Biochemist: What is the target, and where does the binder sit on it?

Structural biologist: It is a four-helix bundle protein from candidate-phyla bacteria. The site is a helical surface with a hydrophobic patch bordered by lysines, arginines and glutamates.

Biochemist: The target sequence is: MFRLKDISAYQISSEASEAVWNIVNKWEILAKKTVGEQWIKAADSIAANIAEGFGRFHKKDKNKFYFNARASAFETAHWTKVAWKRNLITEAQYEGIIKKLRKLPREINTLIKLTRENLKK

The starting binder, a nanobody, is: QVQLQESGGGLVMTGGSLRLSCAVSGRTSSIYIMAWFRQAPGKEREFVSGMKWDDGSTYSADSVKDRFTISRDKTKNTVYLQMNSLKPEDTAVYYCAALVGSRDDDSEDAPFYLYWGQGTQVTVSS

How do they meet?

Structural biologist: Mostly through the binder's CDR3 loop, with a salt bridge from Arg27 in CDR1 to target Glu91. Numbering is sequential along each chain and follows no antibody scheme. All structures and outcomes here come from computation, not experiment.

Biochemist: Would F112M/L114M be preferred over the starting design?

Structural biologist: No, it is predicted to bind far worse. Binder Phe112 originally nestles among target Phe74, Ala77, Ile98, Leu101, Arg102 and Pro105, while binder Leu114 meets target Lys81, Trp84 and Tyr94. With both methionines, no reliable binding mode emerges, though neither can be blamed alone.

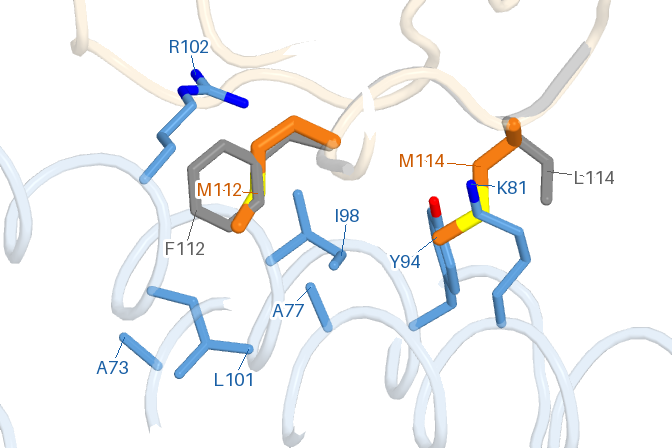
F112M/L114M overlaid on the earlier pose, with old side chains gray, new ones orange and target residues, including Lys81, Tyr94 and Ile98, blue. Throughout, dashed lines are the polar contacts of just the one model drawn; the description keeps to bonds found in a majority of the models.

Biochemist: How does L99T/S102T compare with the running best?

Structural biologist: Its modelled binding is much weaker. Binder Leu99 only grazes target Arg102, and binder Ser102 grazes target Glu95, Lys99 and Arg102, yet the variant cannot be placed with confidence. The β-branched threonines may distort the loop.

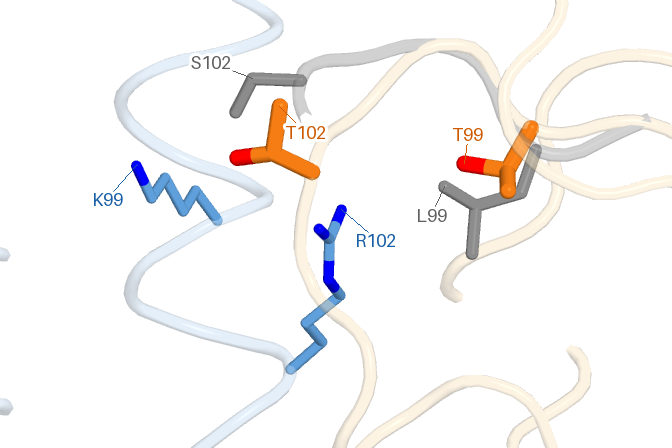
L99T/S102T overlaid on the earlier pose, beside target Lys99 and Arg102.

Biochemist: So if I introduce Y113W, does binding go down?

Structural biologist: Yes, predicted binding drops sharply. Binder Tyr113 makes a backbone hydrogen bond with target Lys81, and with tryptophan the docking becomes uncertain. Perhaps the larger ring shifts that stretch of backbone.

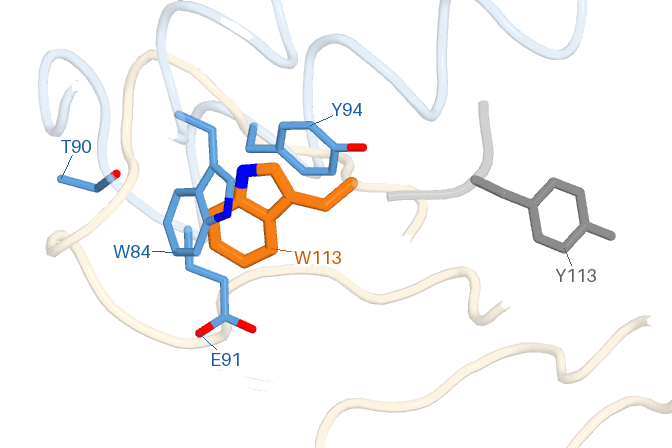
Y113W superimposed on the earlier pose, near target Trp84, Glu91 and Tyr94.

Biochemist: Is F112Y affinity-enhancing, affinity-reducing or neutral?

Structural biologist: Strongly affinity-reducing in the prediction, with no dependable pose. The substitution adds only a hydroxyl, but burying it near target Ile98 and Leu101 probably means shedding water without gaining a hydrogen bond.

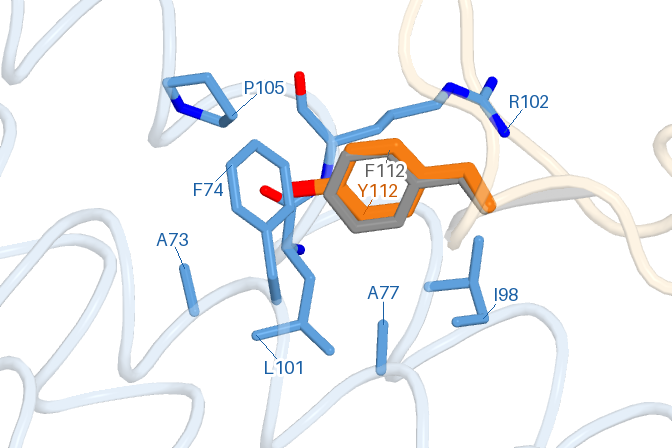
F112Y laid onto the earlier pose, among target Phe74, Ile98 and Leu101.

Biochemist: Does P111L bind less well than the running best?

Structural biologist: Yes, far less well, as modelled. Binder Pro111 rests against target Phe74, whereas the leucine variant finds no settled position. Proline restricts the backbone and may hold its neighbour Phe112 ready to bind.

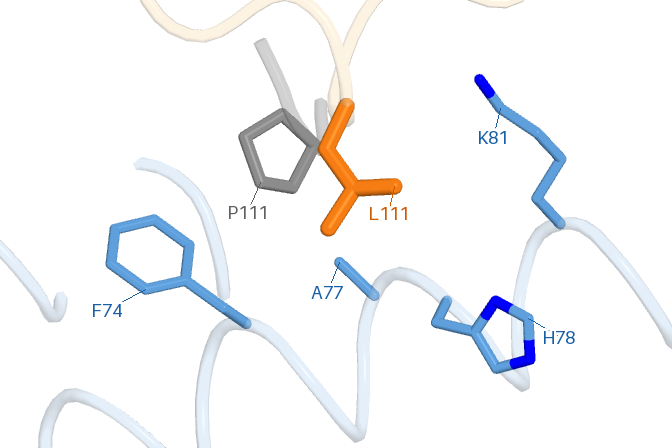
P111L with target Phe74, Ala77, His78 and Lys81.

Biochemist: Would L99A/D109A be preferred for engaging the target?

Structural biologist: No, the prediction heavily favors the running best, and the variant's placement is unclear. The alanines shorten binder Leu99, which brushes target Arg102, and binder Asp109, which lies against target Phe74. Either truncation could matter.

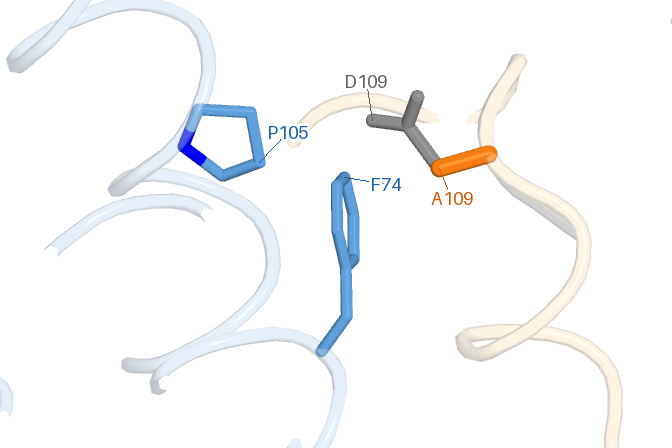
D109A overlaid on the earlier pose, beside target Phe74 and Pro105.

Biochemist: Describe how P111F binds compared with the running best.

Structural biologist: It is expected to bind much more weakly. An aromatic ring could in principle stack on target Phe74, the proline's partner, but no convincing complex results. As with leucine, extra hydrophobic surface seems a poor replacement for proline's shape.

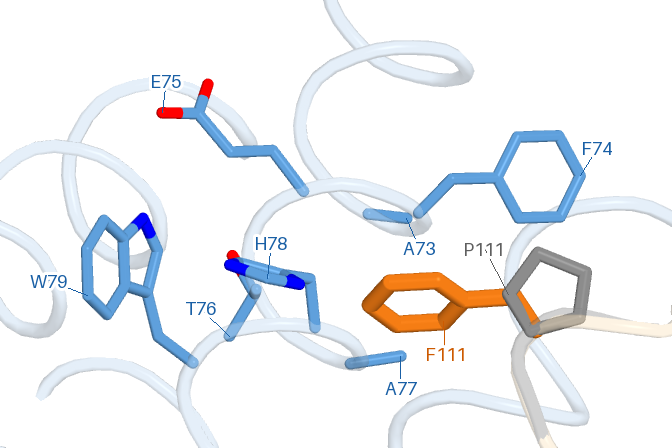
P111F superimposed on the earlier pose, along the target helix from Ala73 to Trp79.

Biochemist: If I introduce D104S, does binding fall?

Structural biologist: Yes, computed binding falls steeply, and the pose is unreliable. Binder Asp104 lies against target Lys99 and forms a salt bridge with it. Serine has no charge, so it plausibly gives up an anchor on this basic edge.

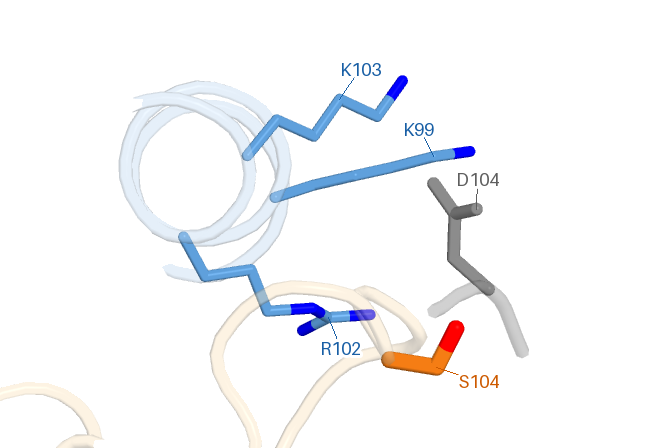
D104S laid onto the earlier pose, near target Lys99, Arg102 and Lys103.

Biochemist: How would you categorise G101S?

Structural biologist: As greatly reducing predicted affinity. Binder Gly101 only skims target Glu95, which does not explain why the serine variant lacks a clear binding mode. The loop may need backbone angles that favor glycine.

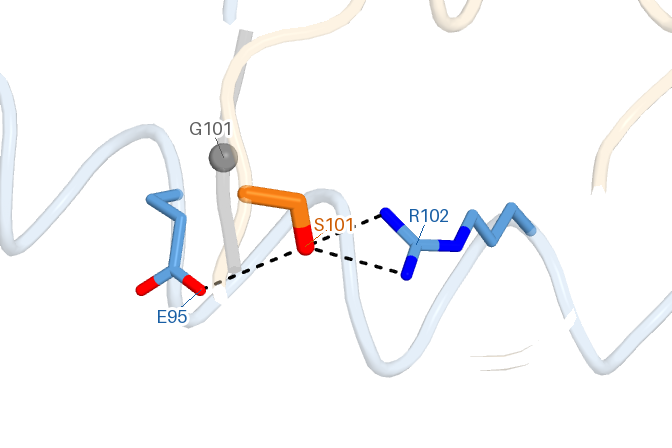
G101S with target Glu95 and Arg102.

Biochemist: Does P111D bind less well than the running best?

Structural biologist: Yes, far less well by prediction, with no trustworthy pose. Aspartate would bring a charge beside target Phe74, but leucine and phenylalanine also fare badly, so losing proline is the likelier common cause.

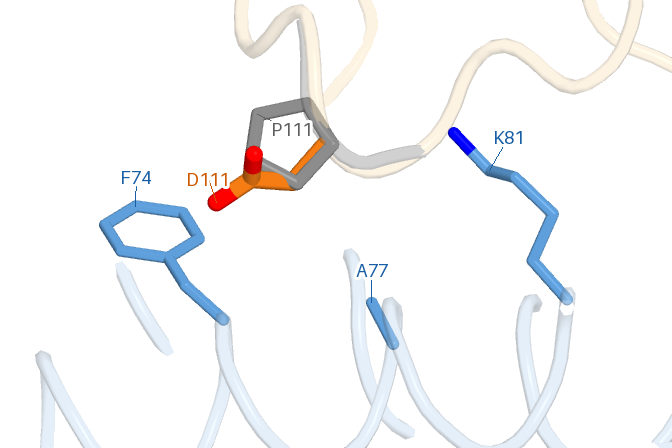
P111D overlaid on the earlier pose, beside target Phe74, Ala77 and Lys81.

Biochemist: Would L114I be preferred over the running best?

Structural biologist: No, it is modelled as far weaker. Leucine's packing against target Lys81, Trp84 and Tyr94 gives way to an ill-defined complex. Isoleucine is the same size but branches next to the backbone, which may crowd this spot.

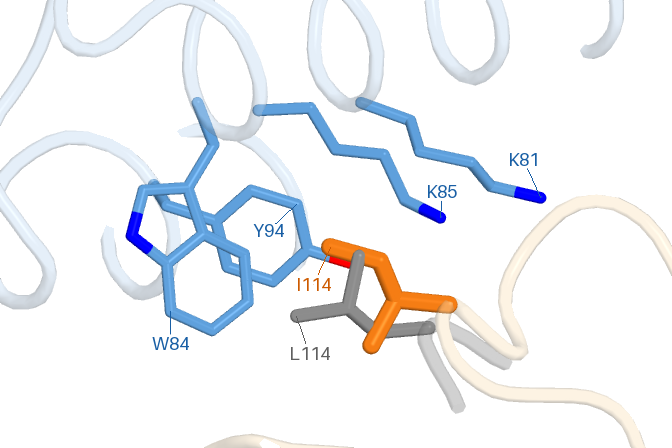
L114I with target Lys81, Trp84, Lys85 and Tyr94.

Biochemist: How does M34A/F112L bind by comparison?

Structural biologist: Much more weakly in the prediction, without a credible docking. Leucine probably fills the binder's Phe112 site less fully. Binder Met34 has no steady target contact but may support the fold beneath CDR1, and the effects cannot be separated.

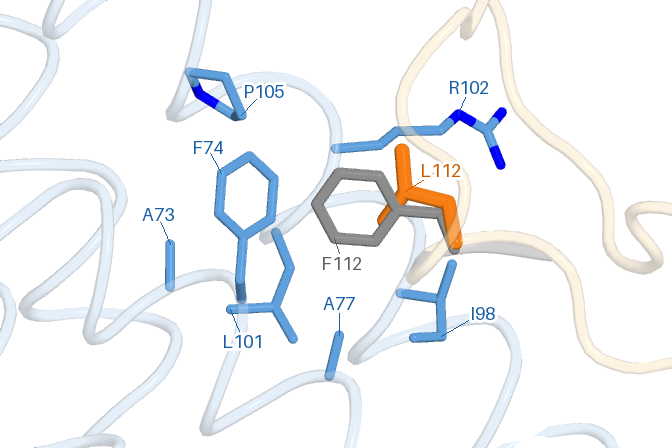
F112L superimposed on the earlier pose, among target Phe74, Ile98 and Leu101.

Biochemist: So if I introduce V100I/R103K, does binding go down?

Structural biologist: No, predicted binding goes up, and this variant becomes the running best. Binder Val100 leans on target Tyr94, while isoleucine, one carbon larger, also reaches target Glu91. Binder Arg103 has no steady contact, and the lysine lightly touches target Lys99 and Arg102. The backbone hydrogen bond between binder Asp105 and target Arg102 is lost. The added packing may outweigh that, but neither substitution is tested alone.

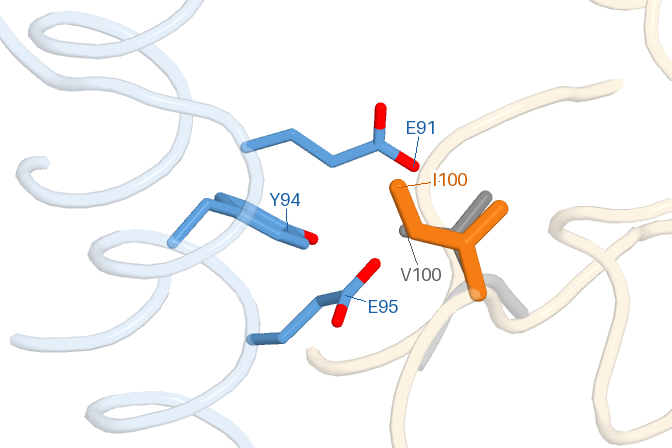
V100I with target Glu91, Tyr94 and Glu95.

Biochemist: On that background, is D104E/F112Y enhancing, reducing or neutral?

Structural biologist: Strongly affinity-reducing, as computed, and its position on the target is uncertain. Glutamate keeps the charge of binder Asp104 but lengthens the side chain lying against target Lys99. F112Y is damaging alone in the starting design, so it could account for this without any harm from glutamate.

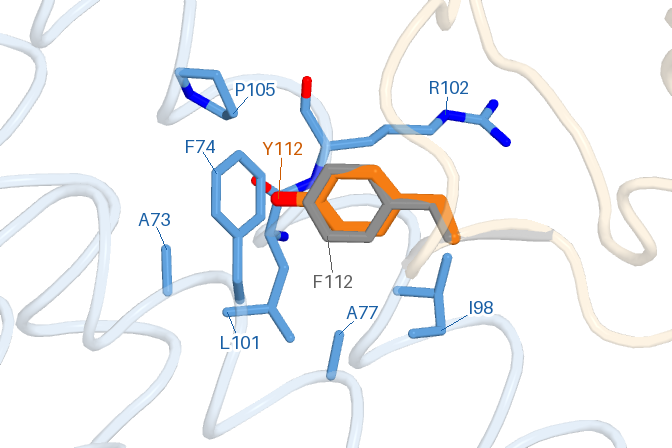
F112Y laid onto the earlier pose, among target Phe74, Ala77, Ile98 and Leu101.

Biochemist: Does L114A bind less well than the running best?

Structural biologist: No, it is predicted to bind better, and it is carried forward with V100I/R103K. Alanine gives up leucine's contact with target Lys81 but keeps Trp84 and Tyr94. Binder Ile100 now also packs against target Trp84 and Glu95, and binder Asp105 regains its backbone hydrogen bond with target Arg102. A small side chain may let the loop settle more snugly than leucine or isoleucine allows.

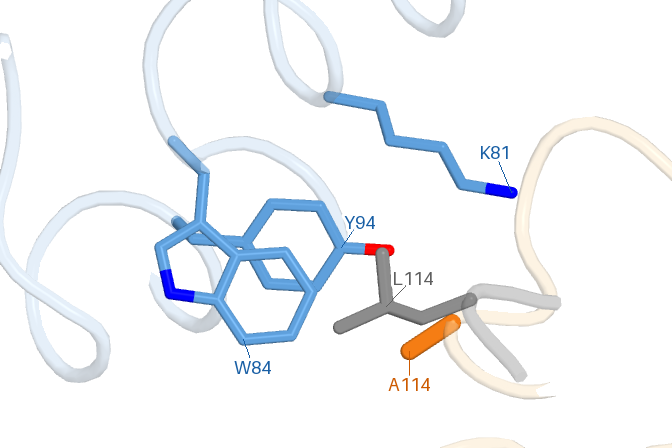
L114A with target Lys81, Trp84 and Tyr94.

Biochemist: Would G101N be preferred over that running best?

Structural biologist: No, its expected binding is far weaker. Asparagine packs against target Glu95, which glycine only skims, but binder Asp104 loses a salt bridge with target Lys103, and binder Asp109 loses its packing against target Pro105. Together with G101S, this suggests that a side chain here disturbs the rest of the loop.

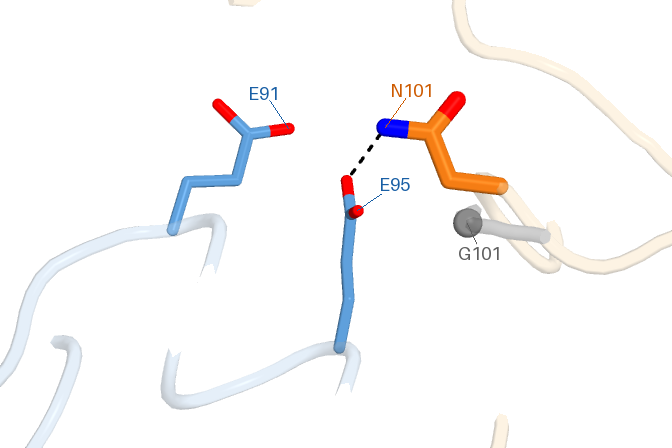
G101N with target Glu91 and Glu95.

Biochemist: Describe how Y32F/Y113T compares with the running best.

Structural biologist: It binds much more weakly in the model, with no well-defined arrangement. Binder Tyr32, which brushes target Arg102, loses its hydroxyl, and binder Tyr113 loses its ring. The backbone hydrogen bond with target Lys81 needs no ring in itself, so the tyrosines may help shape the loops, though their separate roles are unresolved.

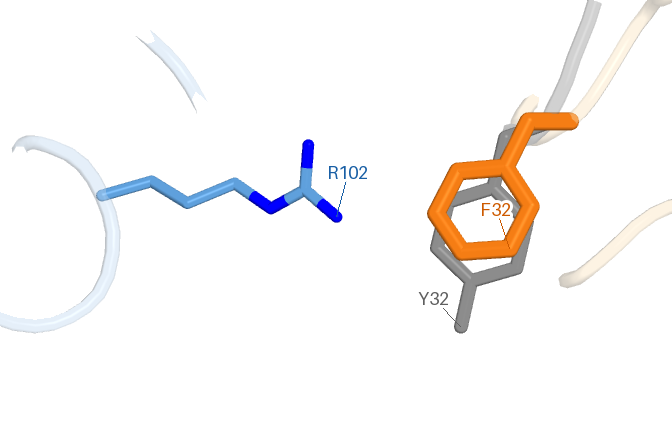
Y32F overlaid on the earlier pose, beside target Arg102.

Biochemist: If I introduce Y32G, does binding go down?

Structural biologist: Yes, predicted binding drops, though not drastically. The tyrosine's light touch on target Arg102 disappears. Binder Ser102 gains packing against target Lys99, while binder Asp104 loses both its packing there and its salt bridge with target Lys103. The ring in CDR1 may be bracing CDR3.

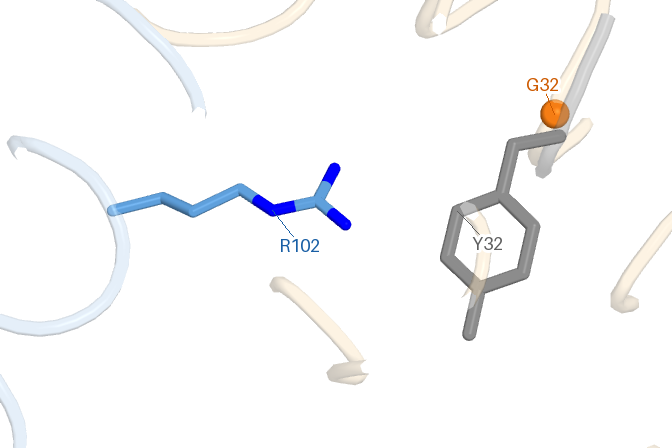
Y32G with target Arg102.

Biochemist: Which design is best overall?

Structural biologist: V100I/R103K/L114A, which is predicted to bind far better than the start, with moderate confidence in its interface. Its sequence is: QVQLQESGGGLVMTGGSLRLSCAVSGRTSSIYIMAWFRQAPGKEREFVSGMKWDDGSTYSADSVKDRFTISRDKTKNTVYLQMNSLKPEDTAVYYCAALIGSKDDDSEDAPFYAYWGQGTQVTVSS

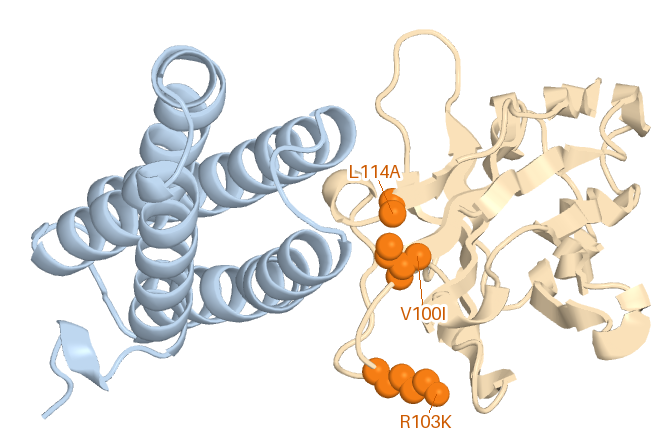
The whole final complex, with the target pale blue, the binder pale orange and the V100I/R103K/L114A side chains as orange spheres.

Biochemist: So what does this target want from a binder?

Structural biologist: The predictions favor a CDR3 that sets Phe112 in the hydrophobic patch around target Phe74, Ile98 and Leu101, with binder Pro111 and Asp109 alongside. Against target Trp84 and Tyr94, they favor a small alanine at binder position 114 and an aliphatic side chain at 100, although isoleucine there is only assessed together with Lys103.

Around the edge, they favor complementary charges: binder Asp104 with target Lys99 and Lys103, binder Asp106 with target Arg106, and binder Arg27 with target Glu91. Backbone hydrogen bonds tie binder Ser102 and Asp105 to target Arg102, and binder Tyr113 to target Lys81.

On the binder, they argue against a hydroxyl on the ring at 112, isoleucine at 114, tryptophan at 113 and removing the charge at 104. They also favor keeping Gly101, Pro111 and Tyr32, which touch little of the target but probably hold the loop in shape.